User: A lone tryptophan sits in a helix among the mostly hydrophobic residues of this site on NimR, an HTH-type transcriptional regulator from Thermodesulfobacteriota. I have a 63-residue minibinder designed against it.

Target: MDVILDMIQALDTAPLQLPVPQDERLLKITAHIIQNPACQRRLDEWGHIIGATSRTLTRLFHKETGMSFSQWRQQARLLEALRQLACGESVTSVAMNLGYDSVSAFVAMFRKNLGSTPGQYFNSPPYK

Starting binder: DTHEQAREIGRRLRKRYPEYEVIAAAKRGNEILILLRFKKNPLKQSAHVIKPENIKKVLKALQ

Here is the predicted structure of the unmutated complex.
Amino acid sequence: MDVILDMIQALDTAPLQLPVPQDERLLKITAHIIQNPACQRRLDEWGHIIGATSRTLTRLFHKETGMSFSQWRQQARLLEALRQLACGESVTSVAMNLGYDSVSAFVAMFRKNLGSTPGQYFNSPPYK
Amino acid sequence: DTHEQAREIGRRLRKRYPEYEVIAAAKRGNEILILLRFKKNPLKQSAHVIKPENIKKVLKALQ
Repeated sequence: MDVILDMIQALDTAPLQLPVPQDERLLKITAHIIQNPACQRRLDEWGHIIGATSRTLTRLFHKETGMSFSQWRQQARLLEALRQLACGESVTSVAMNLGYDSVSAFVAMFRKNLGSTPGQYFNSPPYK
Repeated sequence: DTHEQAREIGRRLRKRYPEYEVIAAAKRGNEILILLRFKKNPLKQSAHVIKPENIKKVLKALQ
């Protein structure tokens, strides 16, 4: 049991977390996505690289993470977006760094998942 | 203020839980965003939002 997550989760109603798979092939795929969040490679392409069918990888992703590869990648991109925004990166730069074809596509994805636009997420005037 | 409280939470988290990297502890309006990554496994990441009414409780818990 992770004591730090338990304490913070008692005070946060909707945390973002990345489920960590156990299968070595999934670990290679997920490690690559973390290092290259803009990566657009599909699971069938990953299958050719690591020697598994897309059906096998799809089943393992659901079994071991509780989400699809696409859902997992989107969650990883959300966490990286939050990191870059918190460090002061512009919304335009974050969208490009995460592989979105347009700022609008990134803004829509971010708003759908986090309830506000990336420009408004950290924008709080009451302390200036 | 909330910015100073975020910095203090980050400092206390780093001291109390050295196995985690505090990627960010940042003001989000009146809330505080905490981004964590386990040092031994970078895949183990999470983001947490601390609501204003809970900031002092988190600070106390991290003393």

How do they meet?

Reply: That tryptophan, the target's W72, touches the binder's loop residue L43. The binder's third strand pairs with the target's strand at L16 and L18, while its other strands and its helices lie against neighboring target helices. All structures and binding effects here are computed, not measured. Each design is compared with the parent sequence, meaning the best binder so far.

User: Should the binder with H48N bind worse than the parent sequence?

Reply: No, it is predicted to bind about the same. In the third strand, H48 rests against the target's I8 and Q9. The smaller asparagine keeps I8 and exchanges Q9 for a hydrogen bond to the target's D12, apparently an even trade. The parent sequence stays.

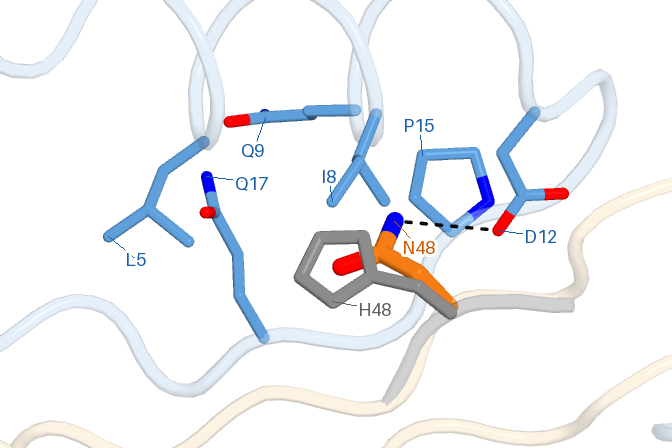
H48N near the target's I8, Q9 and D12, with the old side chain gray, the new one orange and target residues blue. Dashes in these pictures mark polar contacts in a single prediction; a bond that most other predictions lack is treated as absent in the text.

User: Should A47V go into affinity maturation?

Reply: No, it seems to undermine predicted binding severely. Valine keeps this third-strand position's backbone hydrogen bond with the target's L16 and reaches the target's L79, but the binder's S46 loses the target's Q17. A branched side chain may crowd the paired strands.

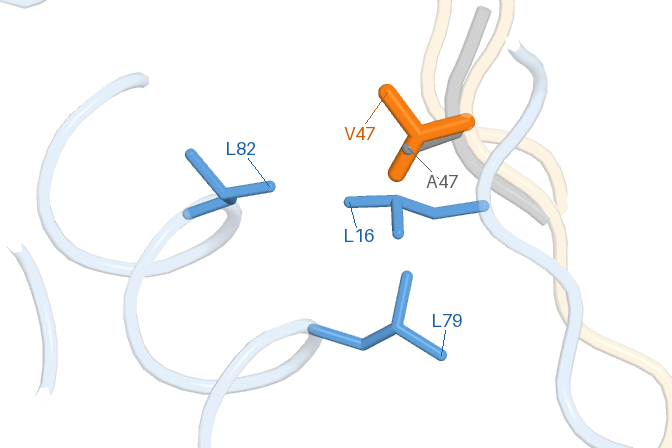
A47V beside the target's L16, L79 and L82.

User: Does T2F+K44M enhance affinity?

Reply: No, predicted affinity is greatly diminished. The binder's loop residue K44 forms a salt bridge with the target's D2, whereas uncharged methionine only grazes M1, D2 and V20. Position 2, in the first helix, has no lasting contact either way. The lost charge pair is a plausible cause, but the substitutions are not separated.

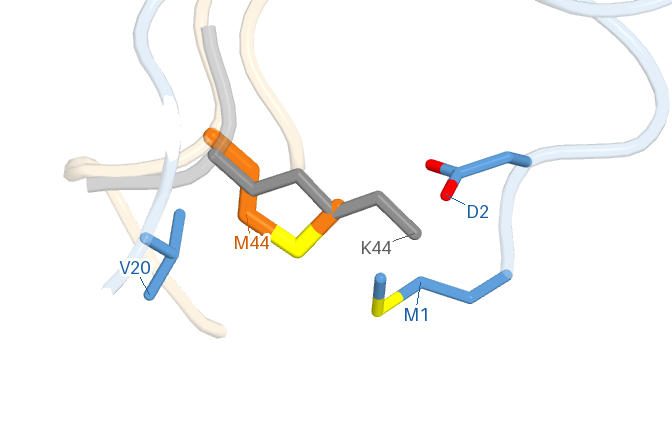
K44M near the target's M1, D2 and V20.

User: What's the verdict on A24K+L43A?

Reply: Unfavorable, with weaker predicted binding. The binder's L43 fills a largely hydrophobic pocket formed by the target's V20, T30, I34 and W72, and alanine reaches only I34. In the first strand, K24 gains a hydrogen bond to the backbone of the target's A86. The emptied pocket probably outweighs that gain, though neither change appears alone.

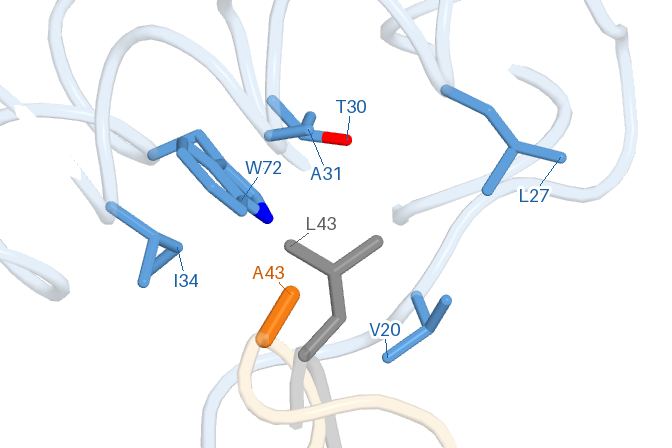
L43A among the target's V20, T30, I34 and W72.

User: Is the binder worse after L33Y?

Reply: Yes, it is expected to bind far worse. From the second strand, L33 nestles against the target's L82 and F122. Tyrosine loses both and touches Y121 instead, suggesting that its larger, hydroxyl-bearing ring fits this greasy patch poorly.

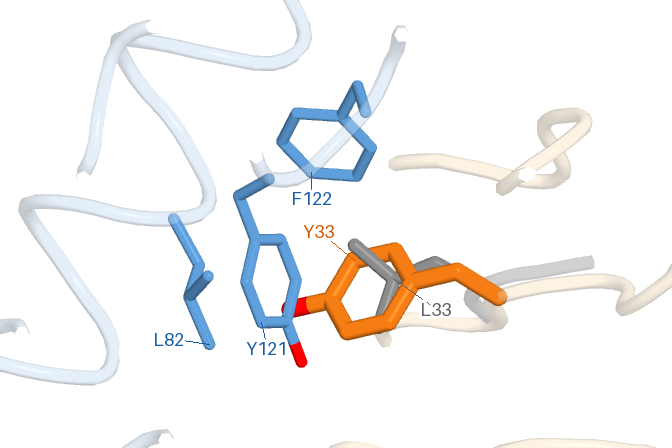
L33Y beside the target's L82, Y121 and F122.

User: Should A25R+H48N bind worse than the parent sequence?

Reply: No, it is predicted to bind better, and it becomes the parent sequence. N48 touches the target's I8, and position 25 has no steady contact before or after. Its first-strand neighbors A24 and A26, however, now meet the target's R83 and A86. Since H48N alone is neutral, the gain likely comes from R25 or the combination, perhaps by reseating that strand.

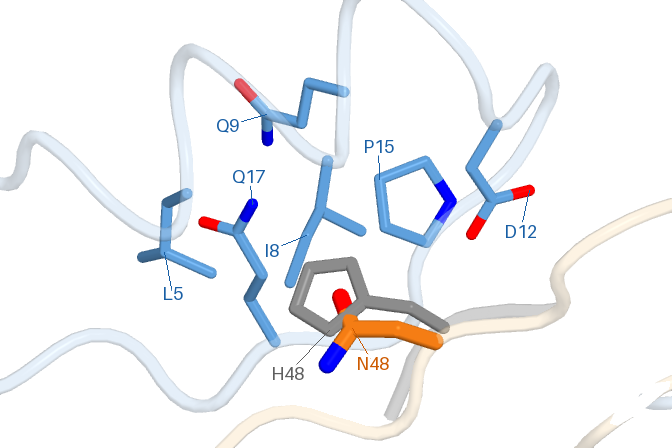
H48N near the target's I8, Q9 and D12.

User: Does R28M belong in a maturation round?

Reply: No, it appears to damage predicted binding badly. The binder's loop residue R28 lies against the target's Y121 and hydrogen-bonds to its backbone. With methionine, no reliable bound arrangement emerges, so its contacts are uncertain. Length without a charged, hydrogen-bonding tip may be insufficient here.

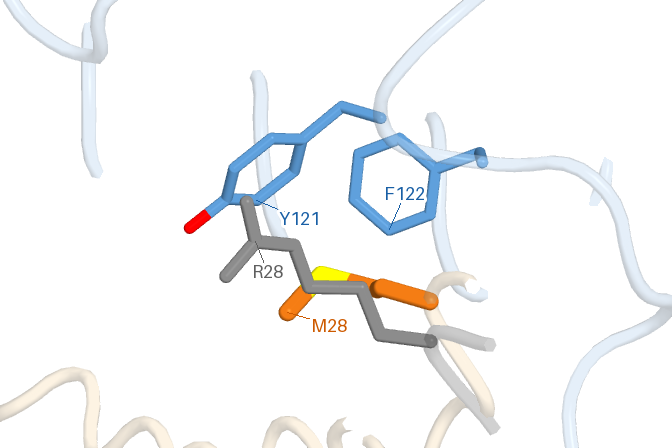
R28M near the target's Y121 and F122.

User: Does R28K+A47V improve affinity over the parent sequence?

Reply: No, computed affinity is diminished. K28 stays against the target's Y121 but loses the hydrogen bond. V47 keeps its strand pairing and presses on the target's L16, L79 and L82. Given its earlier result alone, valine is the likelier cause, despite the added hydrophobic contact.

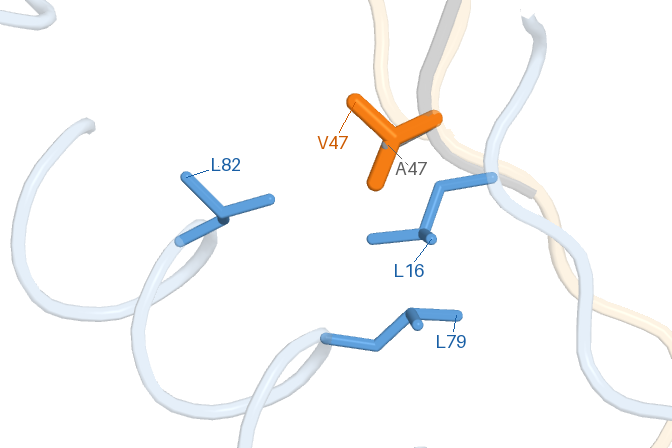
A47V beside the target's L16, L79 and L82.

User: What's the binding verdict on R28K+L36M?

Reply: Indifferent, with no real predicted change, so the parent sequence stays. K28 again touches the target's Y121 without arginine's hydrogen bond, while the binder's G29 gains a backbone bond with the target's F122. In the second strand, M36 merely brushes the target's L5, where leucine has no steady contact. Lysine seems acceptable at 28, which points further toward valine in the previous design.

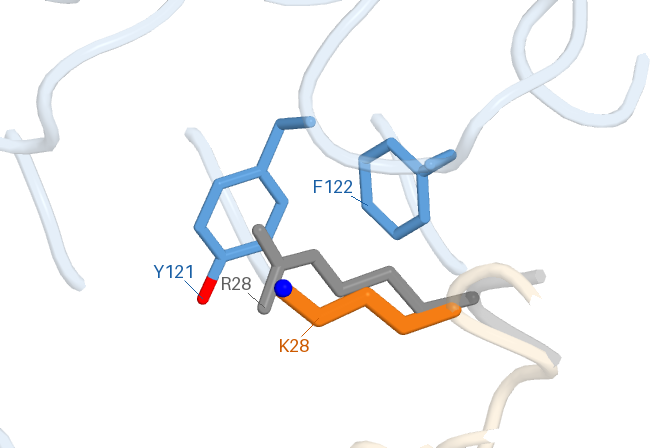
R28K near the target's Y121 and F122.

User: Does K56E make this a worse binder?

Reply: No, it is predicted to bind far better and becomes the parent sequence. Neither residue at this second-helix position has steady target contact. Elsewhere, the binder's R25 now hydrogen-bonds to the backbone of the target's A86 and lies against A86 and F122. The binder's A24 and A26 lose their contacts, and R28 now bonds to the target's Y121 through its backbone. Reversing a charge on this very basic binder might alter its fold or seating, but the contacts do not establish why it helps.

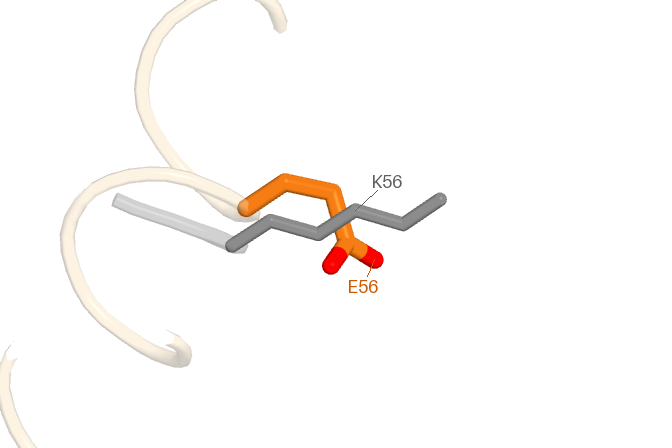
K56E, with no target residue close enough to be drawn.

User: Should E21D+R28L bind worse than this parent sequence?

Reply: Yes, far worse in the predictions. The backbone of the binder's R28 hydrogen-bonds with the target's Y121 and N123. Leucine replaces those bonds with side-chain contact to Y121 and F122, and the binder's R25 loses its hold. Position 21, in the first strand, stays off the target. The result echoes R28M, though E21D may contribute.

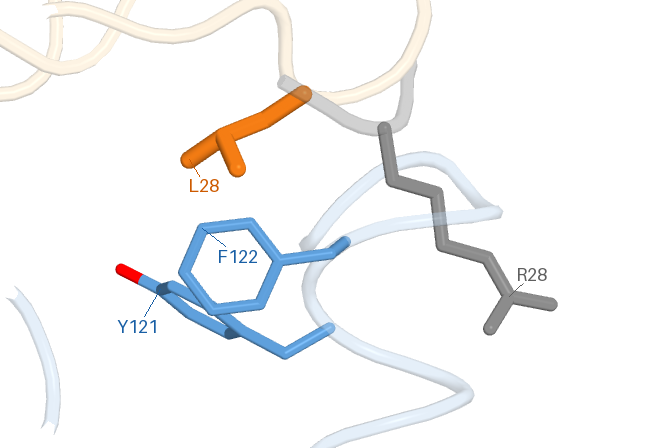
R28L near the target's Y121 and F122, with the old binder laid onto the new pose.

User: Should Y17R+N48F go forward into maturation?

Reply: No, the pair seems to cut predicted binding sharply. The binder's loop residue Y17 hydrogen-bonds to the target's D2 and touches L5, while arginine forms a salt bridge with D2 and leaves L5. F48 covers the target's I8, Q9 and D12 but cannot make asparagine's hydrogen bond to D12. The binder shifts and its R25 disengages. Either substitution could be responsible.

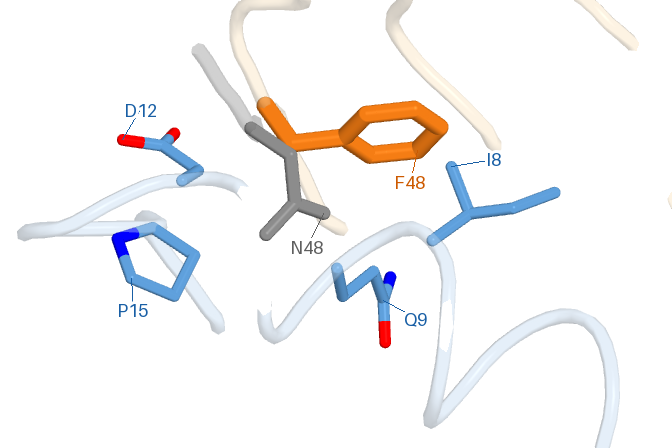
N48F near the target's I8, Q9 and D12.

User: Does H3K+R28K show enhanced affinity?

Reply: No, modelled affinity is comparable, and the parent sequence stays. In the first helix, H3 touches the target's N123, and lysine gives that up. K28 keeps the backbone bond with the target's Y121 and touches N123 without bonding to it. Again, lysine appears able to stand in for arginine.

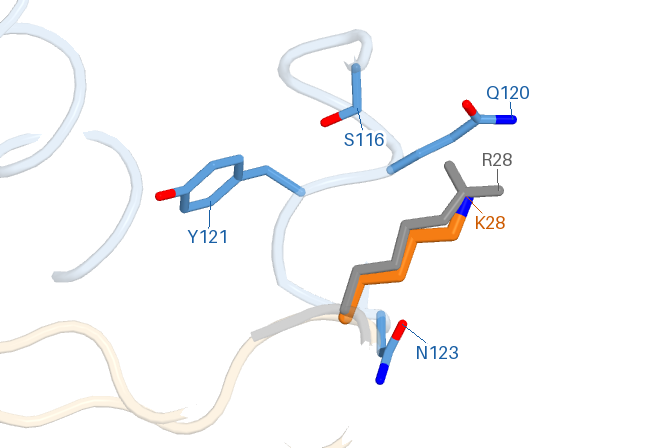
R28K near the target's Q120, Y121 and N123.

User: What's the verdict on R37N?

Reply: Indifferent, as predicted binding hardly moves, so it is not carried forward. In the second strand, R37 forms a salt bridge with the target's E80 but also sits against the positive R83. Asparagine reaches neither, so attraction and repulsion may be lost together.

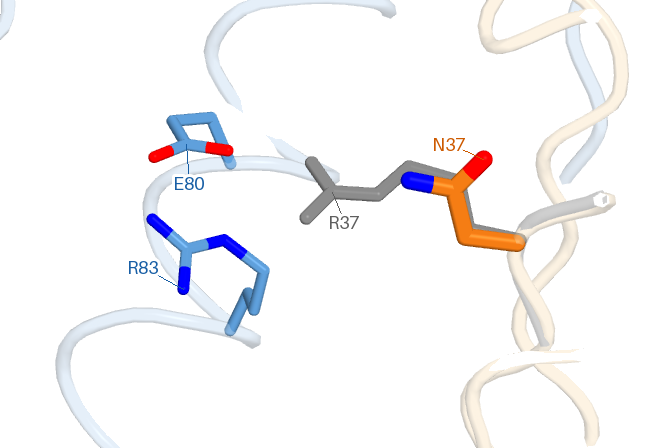
R37N near the target's E80 and R83.

User: Is binding worse after K27I+N48L?

Reply: No, it is expected to be about the same, leaving the parent sequence unchanged. In the first strand, I27 retains lysine's contact with the target's Y121 and F122 but loses the backbone bond to N123. L48 touches the target's I8 and Q9 without bonding to D12. That bond seems dispensable, so its loss alone is unlikely to explain the N48F design.

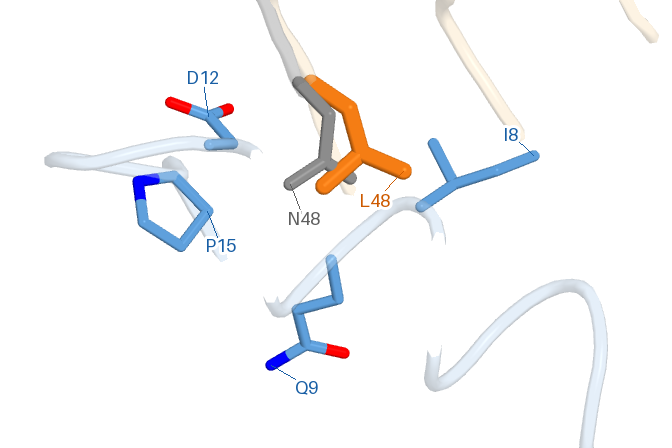
N48L near the target's I8, Q9 and D12.

User: Should H3L bind worse than the parent sequence?

Reply: Yes, it is predicted to bind far worse. Leucine loses histidine's contact with the target's N123, the binder shifts, and its R25 leaves the target's A86 and F122. The K3 design loses N123 too without harm, so that contact is a poor explanation. This position may simply prefer a polar side chain.

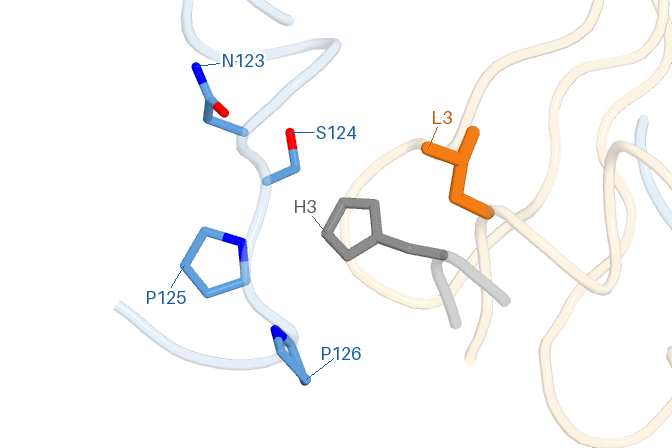
H3L near the target's N123, S124, P125 and P126.

User: Should R28F+A47F enter affinity maturation?

Reply: No, it seems to weaken predicted binding greatly. F28 has no lasting target contact, forfeiting the bonds to Y121 and N123. F47 reaches the target's L82 but loses the strand pairing with L16. The binder shifts, and its L33 leaves L82. Both positions are sensitive in earlier designs, so both may contribute.

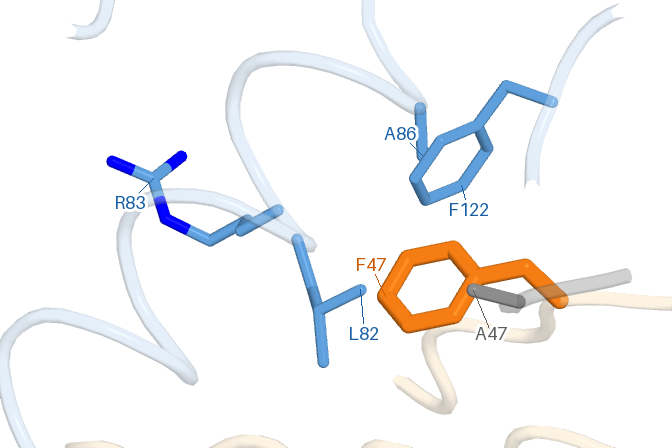
A47F near the target's L82, R83, A86 and F122, with the old binder laid onto the new pose.

User: Which design is best overall, and what does this target want?

Reply: The best carries A25R+H48N+K56E. It is predicted to bind far better than the start, with a confidently modelled interface.

Its sequence: DTHEQAREIGRRLRKRYPEYEVIARAKRGNEILILLRFKKNPLKQSANVIKPENIEKVLKALQ

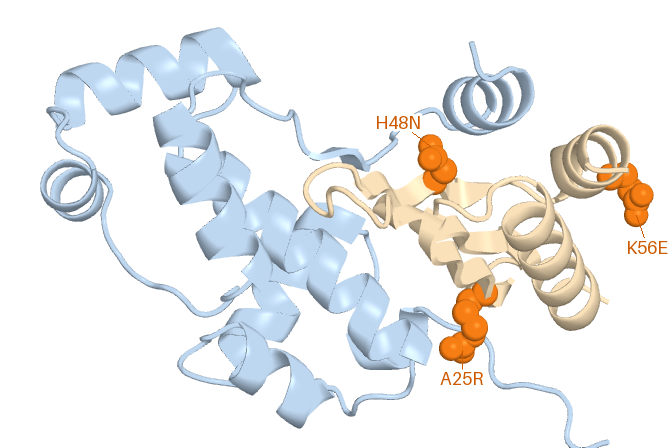
The whole final complex, with the target pale blue, the binder pale orange and side chains that differ from the start as orange spheres.

The predictions favor a small alanine at binder position 47, paired with the target's L16, and leucine at 33 against the target's L82 and F122. From paired substitutions, they also seem to favor leucine at 43 in the target's W72 pocket and lysine at 44, which starts out beside the target's D2.

Near the target's Y121 and N123, they favor arginine or lysine at binder position 28 and a polar residue at 3. The best design also has R25 against the target's A86 and F122, with E56 away from the interface. Binder positions 27 and 37 look more forgiving, and 48 accepts histidine, asparagine or leucine.

The predictions disfavor extra bulk at binder position 47, tyrosine at 33, hydrophobic replacements at 28, leucine at 3, and the pair Y17R+N48F.